Side-chain swaps in a minibinder against a bacterial SCP2 domain-containing protein

Target, a bacterial SCP2 domain-containing protein: MAVDIQKLFNEEVPSKIAKNPDGAKAIGGKYQFDITGEGGGQWFLDLNAASAQAGNPGGADVTITISSTDFQKLYENPQANGMQLYFAGKLKFVGNQMLAMKLNKLFEL

Starting binder: MEEGEEEEEEEEERRLRRIMEAIESIGFLVILYYGELGDEERARRILRRLKRMYRRVMRMYERLQ

Predicted starting complex, target first:
């Protein structure tokens, strides 16, 4: 696998939030990531509170479901591959899907 | 004879791919425009229509594979 999904969500994302909590709060929202398959897992981001954690505590505004294999493609080029994955039914949203579109701002912190 | 049929099939495949790429581009623009305006409901409705169109074209494309 090209990106280490565990390291990304357990270390890199929390570090980005910790370095710019006001930026995270400006994005806002509660996000549940359900990454299926080998190397995947569950993560919950509360950008209103500038926090991240592993697991599924509940209360997300949007749940994002994608396989680990498709996540690699999404991560490689979210702008080019995100719409393709979404329209093909490989990237799924339950809840406020427009909120999910703000996540590009998180990875640009 | 068979070369003509392969060329027509290849042209149809390219046409279907271009349509899929166009729908992808429109989807991105819808998010930029209505997302920035805060009109989430209109964006959602348009994206739902685009997804239905995309999946129909995608099924046609897959039959040629």
């Amino acid at each position: 696998m090209a990106v280490d999904i565990q390291k990304l969500f357990n270390e890199e994302v929390p570090s980005k939030i910790a370095k710019n909590p006001d930026g995270a709060k400006a994005i806002g929202g509660k996000y549940q990531f359900d990454i299926t398959g080998e190397g995947g897992g569950q993560w919950f981001l509360d950008l209103n509170a500038a926090s991240a954690q592993a697991g599924n505590p509940g209360g997300a505004d949007v749940t994002i479901t994608i396989s680990s294999t498709d996540f690699q493609k999404l991560y490689e080029n979210p702008q080019a591959n995100g719409m393709q994955l979404y329209f093909a039914g490989k990237l799924k949203f339950v809840g406020n899907q427009m909120l999910a579109m703000k996540l590009n701002k998180l990875f640009e912190l | 004879m068979e070369e003509g049929e392969e060329e027509e099939e290849e042209e149809e495949e390219r046409r279907l791919r271009r349509i899929m790429e166009a729908i992808e581009s429109i989807g991105f623009l819808v998010i930029l425009y209505y997302g920035e305006l805060g009109d989430e409901e209109r964006a959602r409705r348009i994206l739902r229509r685009l997804k239905r169109m995309y999946r129909r074209v995608m099924r046609m494309y897959e039959r040629l594979q």

All structures and outcomes here come from computed predictions, and no affinity has been measured.

The first mutant, p.Glu40Leu with p.Tyr54Ser, yields a binder predicted to grip the target less firmly than the starting design, which remains the running best. In the binder's second helix, Glu40 rests against target Met98 and Tyr54 against target Phe87. The mutant has no reliable placement. Serine probably cannot cover Phe87 as an aromatic ring does, although either swap could be responsible.

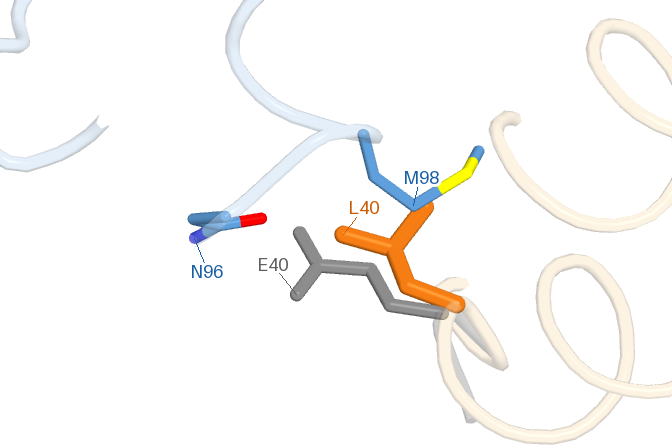
The p.Glu40Leu swap, laid onto the earlier pose near target Asn96 and Met98, with the old side chain gray, the new one orange and target residues blue. Here and below, any dashes link polar atoms that lie close in one sampled model; the text follows the consensus of the predictions, so the two can differ.

In our computational screen, p.Glu24Pro with p.Arg44Ile is predicted to leave binding about unchanged, so neither is kept. Pro24, in the first helix, retains glutamate's contacts with target Met83 and Gln84 and adds Phe87. Ile44 settles against target Gln97, Met98 and Met101, where arginine only grazed Gln97. Binder Lys51 gains target Tyr86, while binder Ala43 loses Met98. Proline's disruption of a helix may offset the added packing.

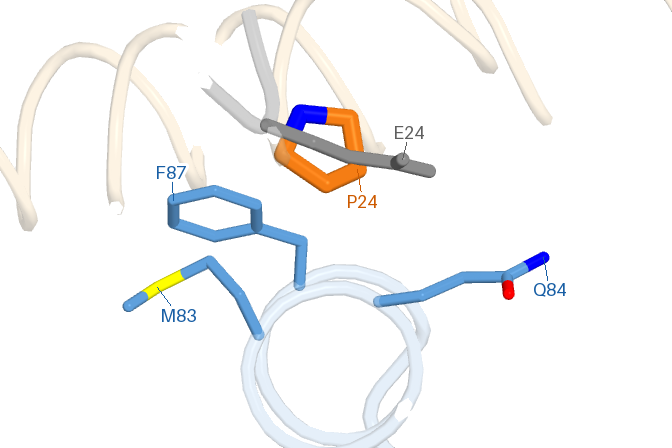
The p.Glu24Pro swap beside target Met83, Gln84 and Phe87.

With p.Ile23Leu and p.Phe28Tyr in the first helix, predicted binding improves, making this mutant the running best. Leu23 eases away from target Phe87. Phe28 only brushed target Gln79 and Met83, whereas Tyr28 lies against both and hydrogen-bonds to their backbone. Binder Arg44 and Leu47 also gain packing against target Gln97 and Met83, respectively. The new hydroxyl is a plausible contributor, but its effect is not isolated.

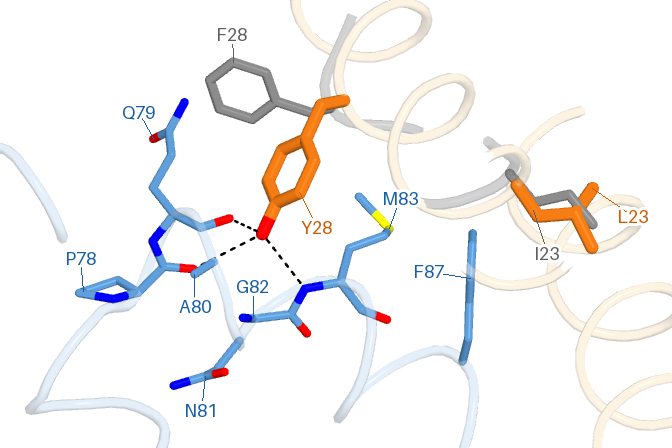
The p.Phe28Tyr and p.Ile23Leu swaps, with target residues including Gln79, Met83 and Phe87.

Comparing p.Glu24Asn, p.Lys51Ile and p.Arg55Val together with the running best gives the running best a large predicted advantage. Glu24 lay against target Met83 and Gln84, Lys51 against target Phe87, and Arg55 hydrogen-bonded to the backbone of target Ala88. The mutant cannot be placed with confidence. Valine cannot make that side-chain bond, and all the replacements favor helices less than the originals, so several causes are possible.

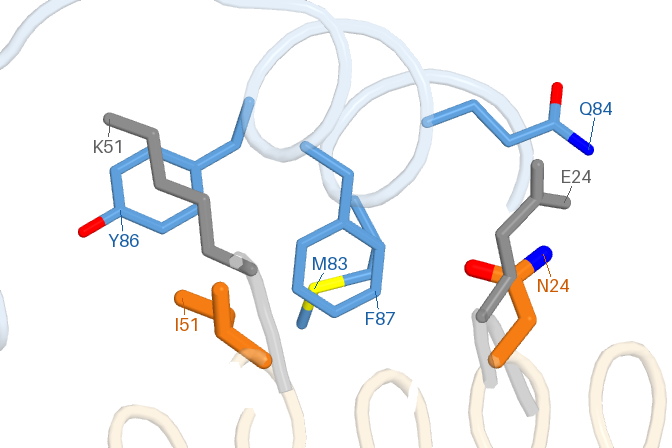
The p.Glu24Asn and p.Lys51Ile swaps, with target Met83, Gln84, Tyr86 and Phe87.

Combining p.Ile31Val, p.Glu40Arg and p.Leu50Asp yields a binder expected to hold the target far less firmly than the running best. No dependable pose emerges. Previously, Ile31 met target Met83 and Met101, Glu40 met Met98, and Leu50 met Phe87. Putting aspartate's charge against that nonpolar ring is a likely cost, though the charge reversal at position 40 may also matter.

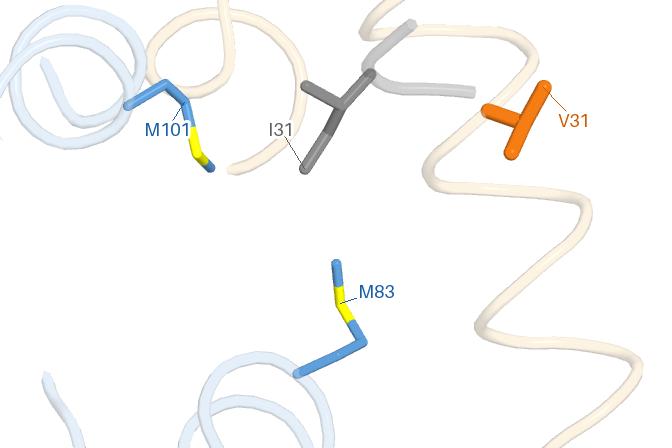
The p.Ile31Val swap, laid onto the earlier pose beside target Met83 and Met101.

The screen predicts that p.Glu24Gly, p.Ile31Val and p.Arg55Gln together strengthen binding, and all are carried forward. Gly24 only skims target Met83, Gln84 and Phe87. Val31 trades target Met83 for Met98 while keeping Met101, and Gln55 bonds to the backbone of target Phe87 instead of Ala88. Binder Tyr54 gains packing and a hydrogen bond with target Gln84, while binder Tyr28 loses its backbone bonds and its packing against Met83. Smaller side chains may let the helices reseat. Valine at 31 is evidently tolerated here, which points toward the other swaps in the previous mutant.

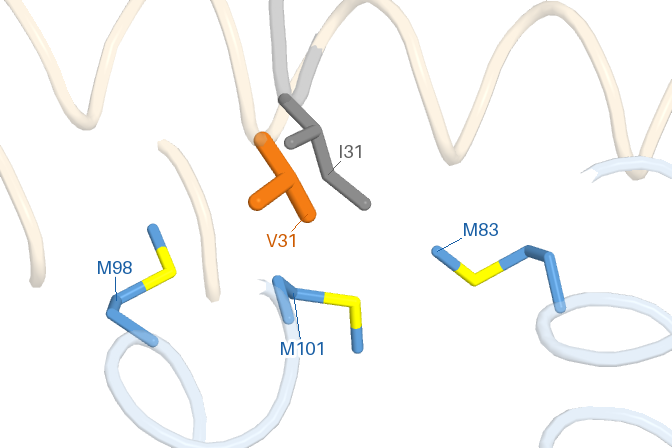
The p.Ile31Val swap among target Met83, Met98 and Met101.

If p.Met20Ile and p.Glu21Asp were made, binding would probably be compromised relative to the new running best. Position 20 stays in faint contact with target Gln84, and Asp21 turns glutamate's faint contact into a hydrogen bond. However, binder Tyr54 loses its own bond to Gln84, and binder Met58 leaves target Ala88. The new bond seems a poor trade for these second-helix contacts.

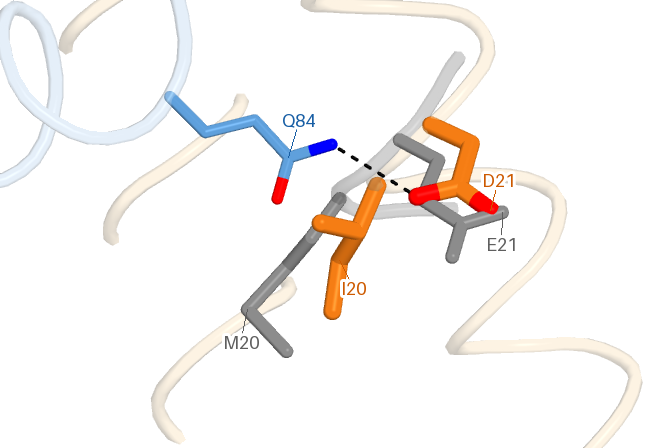
The p.Glu21Asp and p.Met20Ile swaps near target Gln84.

For p.Met20Ser, p.Glu40Met and p.Ala43Val against the running best, the predicted advantage goes to the running best by a wide margin. Ser20 still grazes target Gln84. Met40 extends from target Met98 to Met101, and binder Val31 gains Met83, but Val43 gives up alanine's fit against Met98 and just reaches Met101. The Tyr54 bond and Met58 contact again disappear. Both mutants replacing Met20 share those losses, hinting that it supports the pose indirectly. Valine may also crowd position 43.

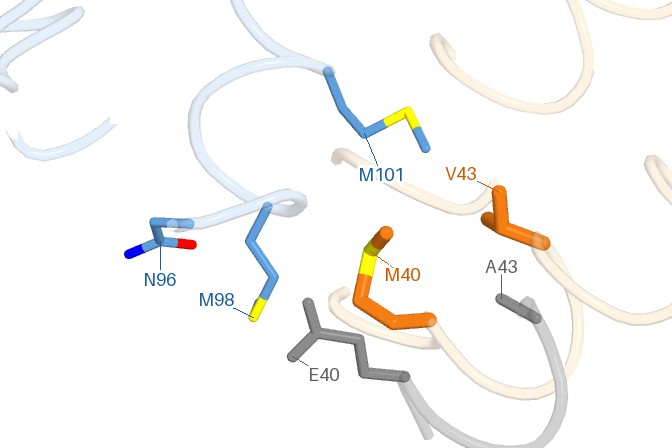
The p.Glu40Met and p.Ala43Val swaps beside target Asn96, Met98 and Met101.

The pair p.Glu40Gln and p.Arg44Lys yields a binder modelled to grip about as firmly as the running best, which stands. Gln40 rests on target Met98 as glutamate did. Lys44 brushes target Gln97 and Met98, little different from arginine's light touch on Gln97. The negative charge at 40 appears dispensable in this pairing.

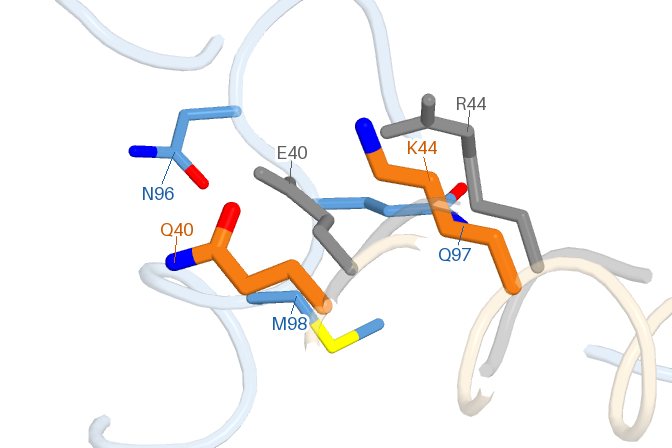
The p.Glu40Gln and p.Arg44Lys swaps near target Asn96, Gln97 and Met98.

In the screen, p.Tyr28Phe, p.Tyr54Asn and p.Gln55Met are predicted to weaken binding greatly, and the pose becomes uncertain. Tyr28 had rested on target Gln79. Tyr54 had spanned target Gln84, Phe87 and Ala88 while bonding to Gln84, and Gln55 had bonded to the Phe87 backbone. Asparagine lacks the ring's reach and methionine lacks the amide. Since the starting binder had a pose with Phe28, the second-helix swaps are the stronger suspects.

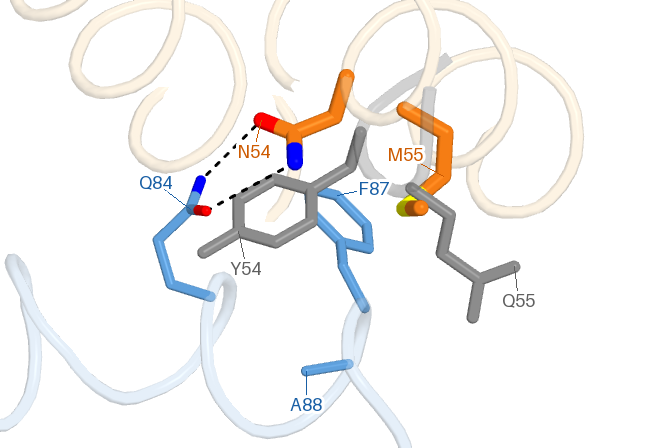
The p.Tyr54Asn and p.Gln55Met swaps, with target Gln84, Phe87 and Ala88.

Making p.Glu21Gln, p.Gly35Thr and p.Leu50Ala would probably impair binding, so the running best stays. Positions 21 and 35 still skim target Gln84 and Met98, respectively, and Ala50 still meets target Phe87. The contacts alone do not explain the decline, although alanine presumably covers less of the ring than leucine.

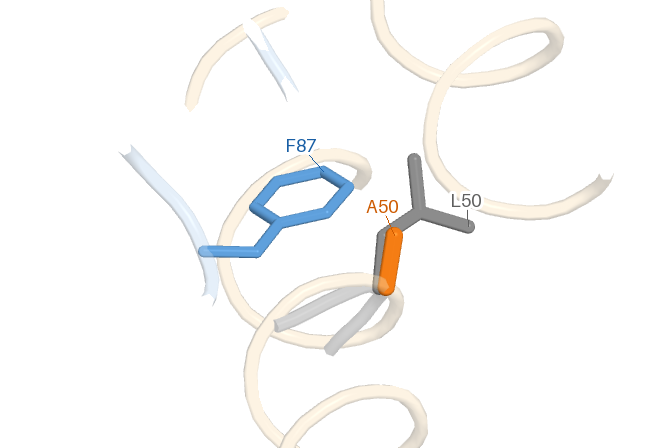
The p.Leu50Ala swap beside target Phe87.

Setting p.Glu40Asp with p.Arg44Met against the running best gives the predicted advantage to the mutant, which takes over. Asp40 keeps the contact with target Met98. Met44 lies along target Gln97 and Met98, where arginine hardly reached Gln97. A flexible, uncharged chain plausibly suits this partly nonpolar patch. Isoleucine also packed here without a net gain, albeit alongside Pro24, so methionine cannot take sole credit.

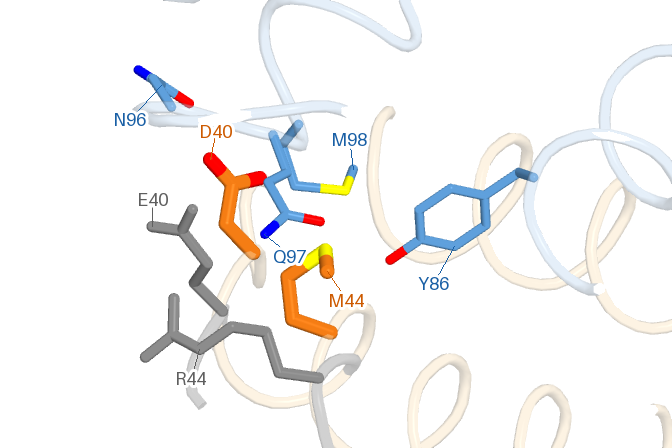
The p.Arg44Met and p.Glu40Asp swaps, with target Tyr86, Asn96, Gln97 and Met98.

Introducing p.Glu21Asn and p.Leu32Glu yields a binder predicted to hold about as firmly as the running best, and neither is retained. Asn21 hydrogen-bonds to target Gln84, which glutamate only grazed, while neither residue at 32 makes lasting target contact. As with Asp21, a bond from this position brings no evident net benefit.

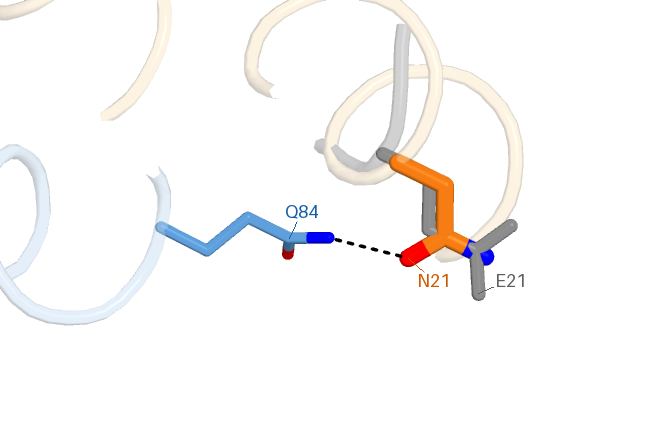
The p.Glu21Asn swap beside target Gln84.

Our screen predicts that p.Gly27Phe with p.Tyr54Met weakens binding sharply, leaving no trustworthy pose. Gly27, in the first helix, sat close to target Met83 and Phe87, where a bulky ring may not fit. Methionine at 54 cannot reproduce tyrosine's bond to target Gln84 or its flat surface against Phe87 and Ala88. Either change could account for the loss.

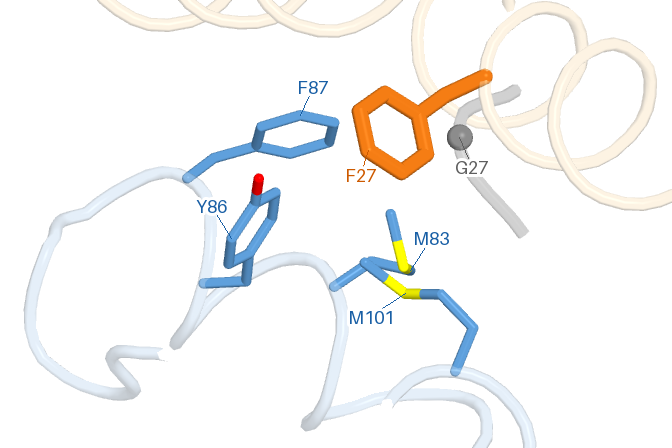
The p.Gly27Phe swap, with target Met83, Tyr86, Phe87 and Met101.

If p.Met1Glu, p.Glu21Asn and p.Lys51Gln were made, binding would probably be much the same, so the running best is kept. Position 1, in a loop, has no persistent target contact either way. Asn21 again bonds to target Gln84, as does binder Arg17. Gln51 preserves lysine's packing against target Phe87 and adds bonds to the backbone of Tyr86 and Phe87. These extra bonds may merely repay the cost of displacing water.

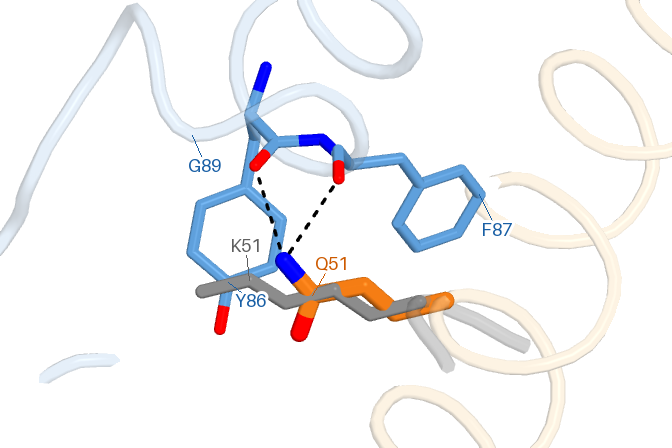
The p.Lys51Gln swap beside target Tyr86, Phe87 and Gly89.

For p.Gly24Ala with p.Tyr28Leu versus the running best, the prediction is roughly a tie, and neither swap is adopted. Ala24 sits more snugly against target Met83 and Gln84 than glycine did. Leu28 keeps the contact with target Gln79 and adds Met83. Nonpolar packing seems able to stand in for tyrosine here, consistent with its earlier backbone bonds having already gone.

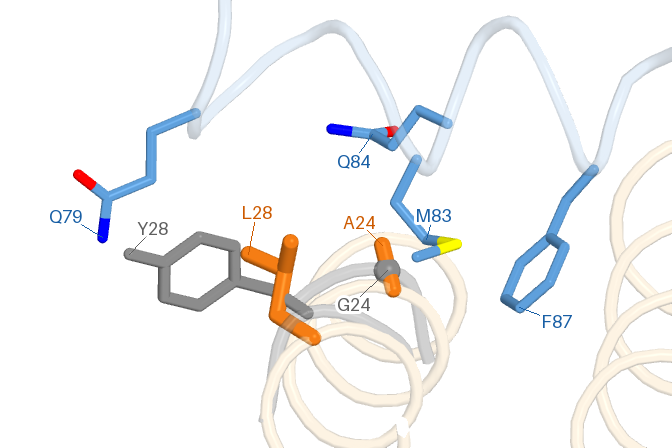
The p.Gly24Ala and p.Tyr28Leu swaps among target Gln79, Met83, Gln84 and Phe87.

The overall best carries p.Ile23Leu, p.Glu24Gly, p.Phe28Tyr, p.Ile31Val, p.Glu40Asp, p.Arg44Met and p.Arg55Gln. It is predicted to bind far better than the start, with a confidently modelled interface.

Final binder: MEEGEEEEEEEEERRLRRIMEALGSIGYLVVLYYGELGDDERAMRILRRLKRMYQRVMRMYERLQ

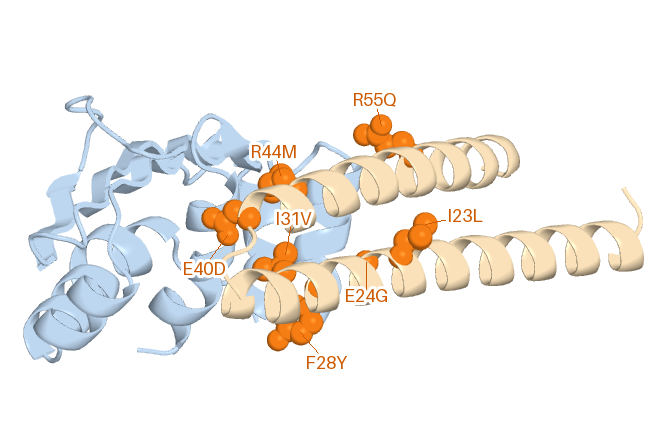
The final complex, with the target pale blue, the binder pale orange and side chains that differ from the start as orange spheres.

The predictions favor surrounding target Phe87 with binder Leu47, Leu50, Tyr54 and a chain such as lysine or glutamine at 51. Tyr54 also bonds to target Gln84, while Gln55 supplies an amide to the Phe87 backbone and Met58 covers target Ala88. Around target Gln97, Met98 and Met101, they favor Val31, a small Ala43, a flexible nonpolar Met44 and an acid or amide at 40. On the first helix, small residues suit positions 24 and 27, and tyrosine or leucine at 28 covers target Gln79.

Because the swaps came in groups, the cautions are inferences. The predictions argue against replacing Tyr54 or Met20, shrinking or charging Leu50, adding bulk at 27 or 43, and putting nonpolar residues at 40 or 55, or arginine at 40. Extra hydrogen bonds from 21 or 51 bring no clear predicted gain, and seem less valuable than preserving the packing around target Phe87.